# Designing an antibody Fv against anti-sigma-K factor RskA

The target is anti-sigma-K factor RskA from Nocardiopsis flavescens, possibly a single domain of it: MVSGALVSVNGRLAAQEARTAEVEELLAAADTNMVSAPLGDGRAAVFASYDRDAAVLVVEGLPAAPAGMVYRMWWVDGGGPRPAGVLEPSGGDRHAGVADAMGAPDQLWVSLEPEGDVSGPGGGELSIDL

The starting Fv has heavy (HC) and light (LC) chains, each numbered sequentially: VH: QVQLQESGPGLVAPSQSLSITCTVSGFSLTQFNVNWVRQPPGKGLEWLGMIGLKGGTSYNSALKSRLSISKDNSKSQVFLKMNSLHTDDTARYYCAREYLYTLNYWGQGTTLTVSS VL: DIVLTQSPASLSASVGETVTITCRASGNDVYYLAWYQQKQGKSPQLLVYYVDILADGVPSRFSGSGSGTQYSLKINSLQPDDFGSYYCQHGYNNVVTFGGGTKLEIK

Backbone model:
């Protein structure tokens, strides 16, 4: 089942890039649930499916990453942060990405990291309670 | 809308302890780290330490043995404790909200004078 | 831990002049370098983050630059309101380091 209003707005913002099919499948999953929350001084929507063990993150109001840097996502539970993927730019201060290997996290964190560096957020992380 | 406000004793004698409270509003302590910074009169900024989203702490190594930072998320308060005060600890003490590895909102600071 | 060495310690300049303040880092690839302005009797305020991105509301006559171990803050067309102290800062791995500061006095 797909929520028409949510798919049309958030799916288009997040998925207009090359990720369209994966995002569409995730947003169409029967168990997909949405959380909307502040992220830093901006705002995020998380579309999570436990059945698919993944989520789509859509962010507005986050400055563009400098060259050589990415916004990296982290799943957080009692054991600390685990890499969840990267956000891709989707115009201006907007970003989107797919976070996989979700498990049962308490939070999703976002930090600005050098490309390819998954050693962990070094402070400065922003968070969304799930 | 984001605000931080420090509250402390003002004047303390040497060898005693300092306790400063930072009360925050407009954001959650579960979503932003908070840092403590001091500035002696006429001198530069000195980082003291920080408390993270899950309560983990990190301290200036030169001061670590005398510092303790804690927080109460439900009261929106961060606490700085410093033991064994010297006159060299006379400074203005700030708390600041961390954002993208920077400190983007600061309290107005509270002055501590350590004097006999 | 990164050590930041700021120069000059103080600087005098006239309104309308251009000044440059430097910050030297003890390690390479300081991506998270920031600059703060502190006016007399006030709290520091963020000016520049990520080396060269202006914080909201900061006039475009301020600019940051640098790479490797060398970083600079440039102020074009000094205004009377630009006077005060300037600090560079790096934060990573839950440690924050400030430069020693530069006091900018207007002649």
């Amino acid at each position: 089942m797909v929520s028409g209003a949510l798919v049309s707005v958030n799916g288009r913002l997040a998925a207009q890039e090359a990720r369209t099919a994966e995002v569409e499948e995730l947003l169409a999953a029967a168990d997909t649930n949405m959380v909307s929350a502040p992220l830093g001084d901006g705002r995020a929507a998380v579309f999570a499916s436990y059945d698919r063990d993944a989520a789509v993150l859509v962010v507005e109001g986050l400055p563009a990453a400098p060259a050589g840097m990415v916004y990296r996502m982290w799943w957080v539970d009692g054991g600390g942060p685990r890499p969840a993927g990267v956000l891709e730019p989707s115009g201006g201060d907007r970003h989107a990405g797919v976070a996989d290997a979700m498990g049962a996290p308490d939070q999703l964190w976002v930090s600005l990291e050098p490309e390819g560096d998954v050693s962990g957020p070094g402070g400065g992380e922003l968070s969304i309670d799930l | 809308q984001v605000q931080l406000q420090e509250s402390g004793p003002g004047l303390v004698a040497p060898s005693q302890s300092l306790s400063i409270t930072c009360t925050v509003s407009g954001f959650s302590l579960t979503q932003f780290n908070v840092n403590w910074v001091r500035q002696p009169p006429g001198k530069g900024l000195e980082w003291l330490g920080m408390i993270g989203l899950k309560g983990g702490t990190s301290y200036n190594s030169a001061l670590k043995s005398r510092l303790s930072i804690s927080k109460d998320n439900s009261k929106s308060q961060v606490f700085l404790k410093m033991n064994s005060l010297h006159t060299d600890d006379t400074a203005r003490y700030y708390c600041a909200r961390e954002y993208l590895y920077t400190l983007n909102y600061w309290g107005q600071g509270t002055t501590l004078t350590v004097s006999s | 831990d990164i050590v930041l060495t700021q120069s000059p310690a103080s600087l005098s300049a006239s309104v309308g002049e251009t000044v440059t303040i430097t910050c030297r880092a003890s390690g390479n690839d300081v991506y998270y370098l920031a600059w703060y302005q502190q006016k007399q009797g006030k709290s520091p305020q963020l000016l520049v983050y990520y080396v060269d991105i202006l914080a909201d509301g900061v006039p475009s006559r301020f600019s940051g630059s640098g790479s490797g171990t060398q970083y600079s803050l440039k102020i074009n067309s000094l205004q009377p309101d630009d006077f005060g102290s300037y600090y560079c800062q790096h934060g990573y791995n839950n440690v924050v380091t400030f430069g020693g500061g530069t006091k900018l006095e207007i002649k």

Every structure and outcome here is a computed prediction, not a measurement.

## Round 1: HC T30V/HC L100K/LC Y92F

Basically, HC T30V/HC L100K/LC Y92F pushes predicted binding far downward. In the parent, the best design so far, HC T30 makes backbone hydrogen bonds with target Q107 and S127, HC L100 rests against target P63 and L126, and LC Y92 against target G122. The variant cannot be placed reliably. Putting a charge among nonpolar residues may be costly, but no replacement is isolated.

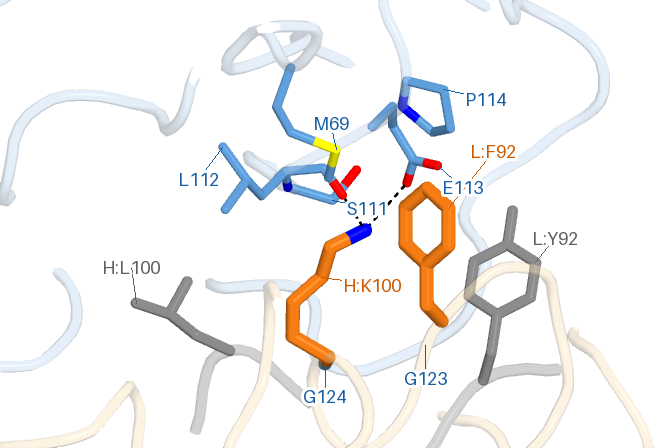
HC L100K/LC Y92F near target M69, L112, E113 and G124, with old side chains gray, new ones orange and target residues blue. In every panel, a dashed line is a polar contact in that particular model; a bond that most other predictions lack is treated as absent in the text.

## Round 2: LC G91Q

LC G91Q is expected to raise affinity for the target. The glycine has no steady contact, whereas glutamine grazes the target's G122–G124 loop. LC N94 gains a hydrogen bond to that loop's backbone, and HC L100 trades target P63 for Y71, while some other packing is lost. The benefit may therefore be indirect. This design becomes the parent.

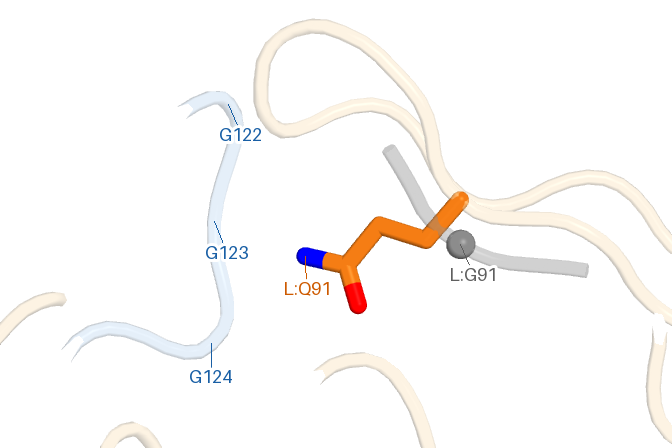
LC G91Q beside target G122, G123 and G124.

## Round 3: HC L53K/LC I53M/LC N94Q

HC L53K/LC I53M/LC N94Q makes predicted binding much weaker. HC K53 exchanges packing against target W109 and E125 for a salt bridge and hydrogen bond to E125. LC M53 still meets target P66, while LC Q94 loses its hydrogen bond to target G123. The blame cannot be assigned, but a new salt bridge evidently guarantees nothing.

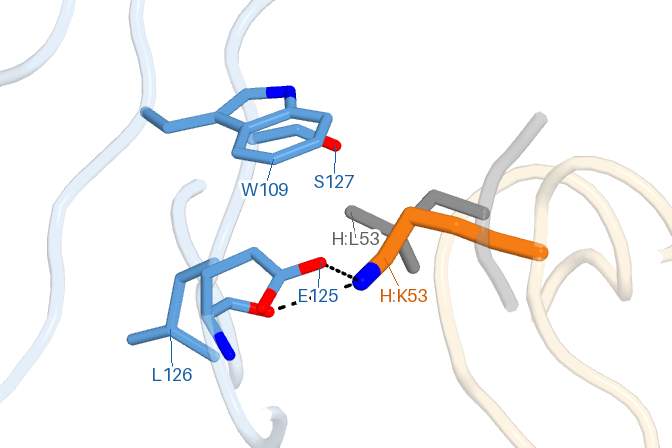
HC L53K near target W109, E125 and S127.

## Round 4: LC N94G

With LC N94G in place, the target is predicted to be engaged less well than by the parent. The backbone hydrogen bond with target G122 survives, but the packing there and the bond to G123 disappear. A side chain that reaches this loop seems useful.

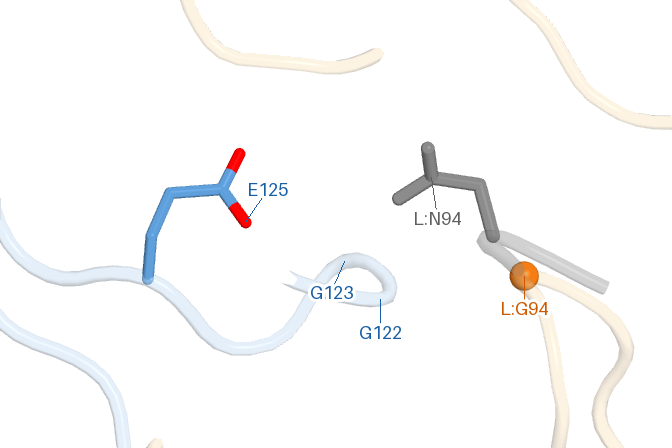
LC N94G near target G122, G123 and E125.

## Round 5: HC Y99F

Basically, HC Y99F leaves predicted binding about where it was. Phenylalanine keeps the contact with target L126 and adds L62, suggesting that the hydroxyl is dispensable beside these leucines. The parent stays.

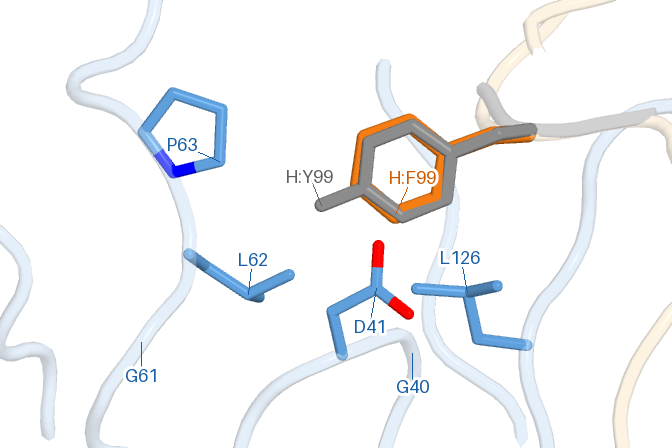
HC Y99F near target L62, P63 and L126.

## Round 6: HC Y101R

HC Y101R is expected to raise affinity. Tyrosine hydrogen-bonds to target E113 and the G122 backbone. Arginine forms a salt bridge with E113 and bonds to the backbone of L112, G122 and G123. Its positive charge and multiple donors plausibly suit an acid surrounded by exposed carbonyls. The replacement is carried forward.

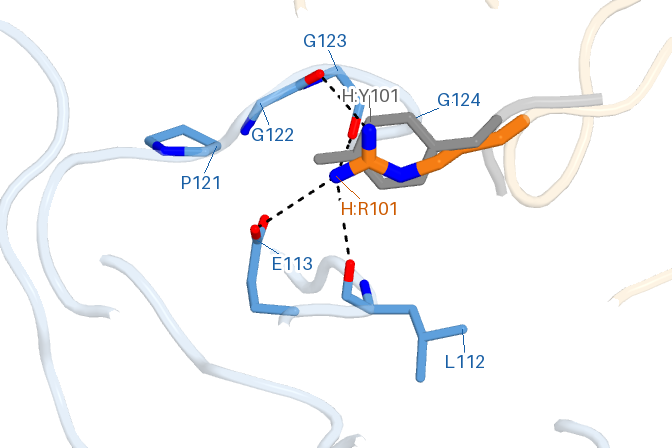
HC Y101R among target L112, E113, G122 and G123.

## Round 7: HC Y99T

HC Y99T makes predicted binding weaker. Tyrosine lies against target G40 and L126, whereas threonine only brushes L126. Since phenylalanine is tolerated, the ring's bulk is probably what matters.

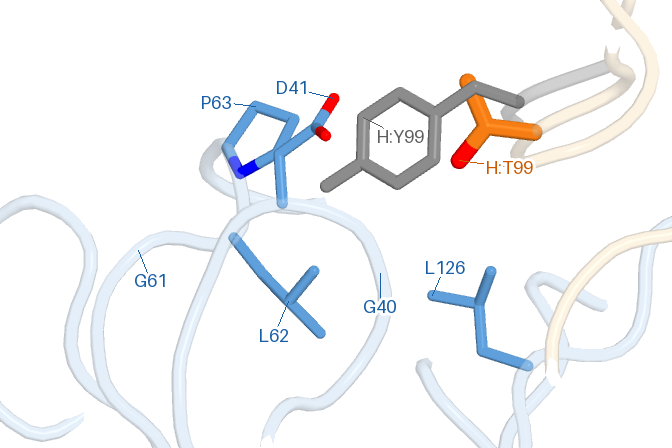
HC Y99T near target G40 and L126.

## Round 8: HC K54R/HC Y99F/LC Y31F

With HC K54R/HC Y99F/LC Y31F in place, modelled engagement is about as good as the parent's. HC R54 keeps lysine's contact with target W109 and adds V76 packing, a salt bridge to D106 and a hydrogen bond to Q107. Both phenylalanines retain the tyrosines' contacts. The added interactions bring no clear gain, and the parent stays.

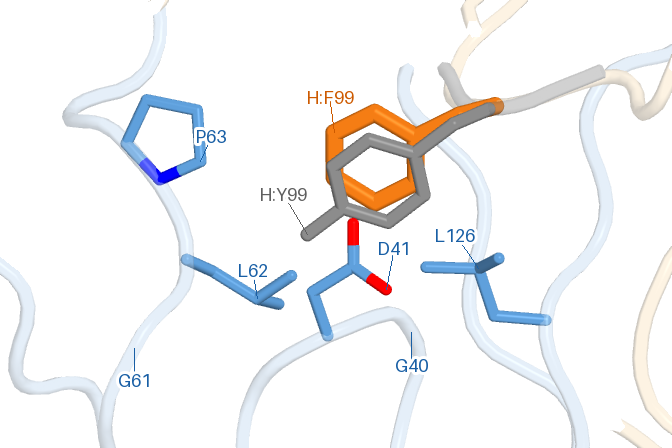
HC Y99F near target G40, P63 and L126.

## Round 9: HC L100F/HC R101E/LC Y92D

Basically, HC L100F/HC R101E/LC Y92D pushes predicted binding sharply downward. In the parent, HC L100 meets target P63, HC R101 pairs with target E113, and LC Y92 skims target G122. The variant yields no trustworthy complex. Repulsion between HC E101 and target E113 is plausible, though the other replacements may contribute.

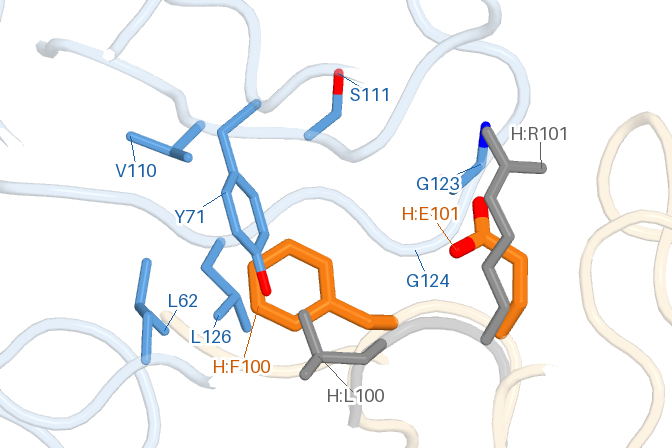
HC L100F/HC R101E near target Y71, G123, G124 and L126.

## Round 10: HC L53N

HC L53N is expected to raise affinity. Leucine's packing against target W109 and E125 gives way to a hydrogen bond with S127, while HC T30 loses its own bond to that serine. A small polar side chain may suit this spot, although the contacts alone hardly explain the gain. This becomes the parent.

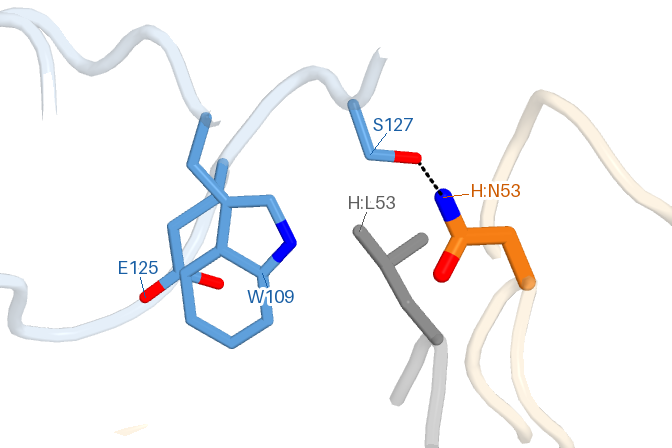
HC L53N near target W109, E125 and S127.

## Round 11: HC K54R

HC K54R makes predicted binding little different. Lysine now only grazes target Q107 and D129, while arginine lies against W109 and forms a salt bridge with E125. That partner differs from round 8's, hinting at a mobile side chain. The parent stays.

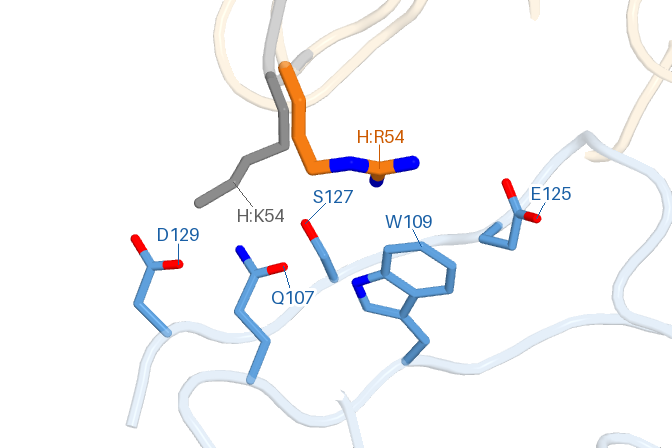
HC K54R near target Q107, W109, E125 and D129.

## Round 12: HC Q31V/LC N93A/LC N94S

With HC Q31V/LC N93A/LC N94S in place, modelled engagement is worse than the parent's. HC V31 keeps target P38 and adds G40, and LC A93 preserves the backbone bond with target G122. LC S94, like the asparagine in this parent, only skims the glycine loop. These small differences do not explain the decline.

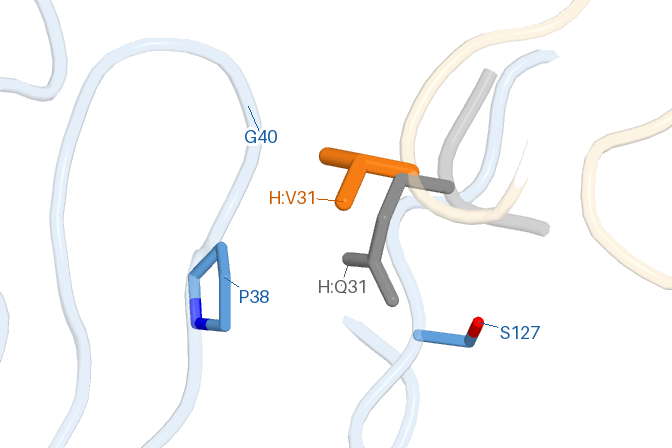
HC Q31V near target P38, G40 and S127.

## Round 13: HC K54R/HC Y99F/LC N94Y

Basically, HC K54R/HC Y99F/LC N94Y pushes predicted binding upward. LC Y94 replaces glancing contacts with packing along target P121–G123 and E125, and hydrogen-bonds to E125 and the backbone of P121 and G122. HC R54 reaches target V76, D106, Q107 and W109, and HC F99 trades target G40 for P63. HC N53 loses its bond to target S127, which HC T30 regains.

The HC replacements were each about neutral in earlier parents, which points toward the tyrosine, but it is never tested alone. All three are carried forward.

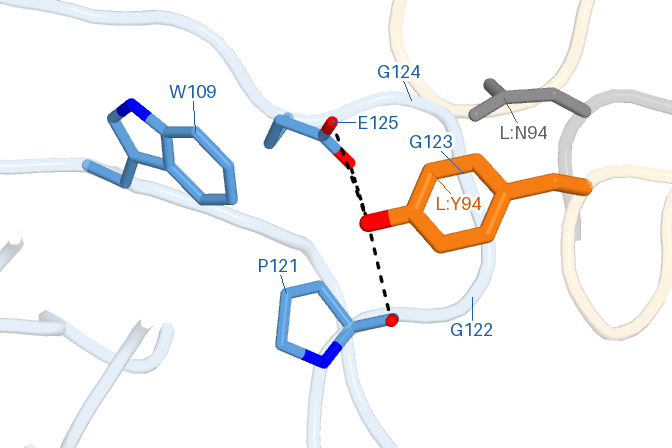
LC N94Y beside target P121, G122, G123 and E125.

## Round 14: HC G52S

HC G52S is expected to lower affinity. Neither residue contacts the target steadily, yet HC L100 loses a backbone bond with target G124, and LC Q91 loses its packing against target G123. Glycine may permit a loop shape that serine disturbs.

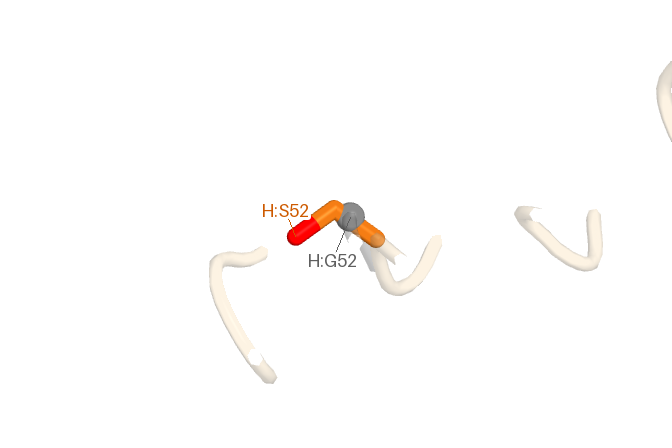
HC G52S, with no target residue close enough to be drawn.

## Round 15: LC Y31H

LC Y31H makes predicted binding about the same. Histidine lies against target M69 and P114 just as tyrosine does, so a flat ring seems sufficient. The parent stays.

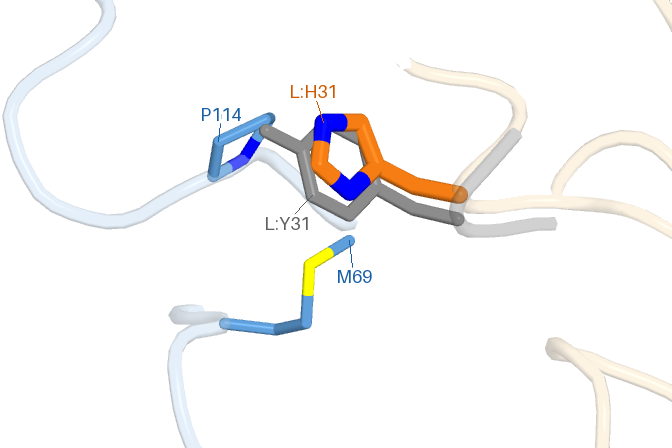
LC Y31H against target M69 and P114.

## Round 16: LC Y94W

With LC Y94W in place, the target is predicted to be engaged less well than by the parent. Tryptophan keeps the packing and the bonds to target G122 and E125, but loses the one to the P121 backbone. HC L100 also loses its backbone bond with target G124. Tyrosine's size and hydroxyl apparently fit this loop better.

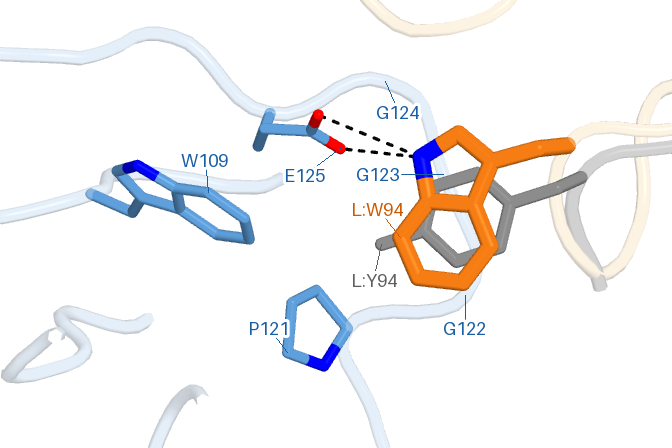
LC Y94W beside target P121, G122, G123 and E125.

## What the target wants

The best design comes from round 13 and is predicted to bind far better than the start. It carries HC L53N/K54R/Y99F/Y101R and LC G91Q/N94Y: VH: QVQLQESGPGLVAPSQSLSITCTVSGFSLTQFNVNWVRQPPGKGLEWLGMIGNRGGTSYNSALKSRLSISKDNSKSQVFLKMNSLHTDDTARYYCAREFLRTLNYWGQGTTLTVSS VL: DIVLTQSPASLSASVGETVTITCRASGNDVYYLAWYQQKQGKSPQLLVYYVDILADGVPSRFSGSGSGTQYSLKINSLQPDDFGSYYCQHQYNYVVTFGGGTKLEIK

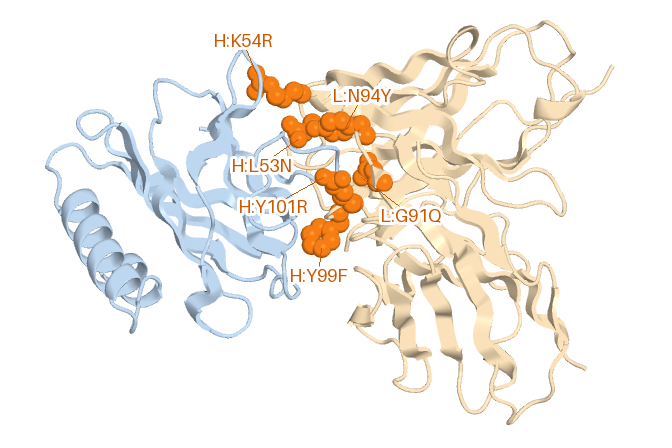
The final complex, with the target pale blue, the binder pale orange and side chains that differ from the start as orange spheres.

The predictions favor a binder that surrounds the target's glycine-rich P121–E125 loop, offering hydrogen bonds to its exposed backbone. Arginine at HC 101 does this while pairing with target E113, with tyrosine at LC 94 and glutamine at LC 91 alongside.

On the nonpolar patches, they favor an aromatic ring at HC 99 against target L126 and at LC 31 against target M69 and P114. HC L100 is retained against target Y71 and L126. Near target W109, asparagine is preferred to leucine at HC 53, while HC 54 accepts lysine or arginine. The HC R97 salt bridge to target D41 and the packing of LC Y32 and Y50 against target L112 also support the modelled interface, but are untested.

The predictions argue against shrinking HC 99, putting glycine or tryptophan at LC 94, and replacing HC G52 with serine. Lysine at HC 100 and glutamate at HC 101 also look risky, though each appears only alongside other replacements.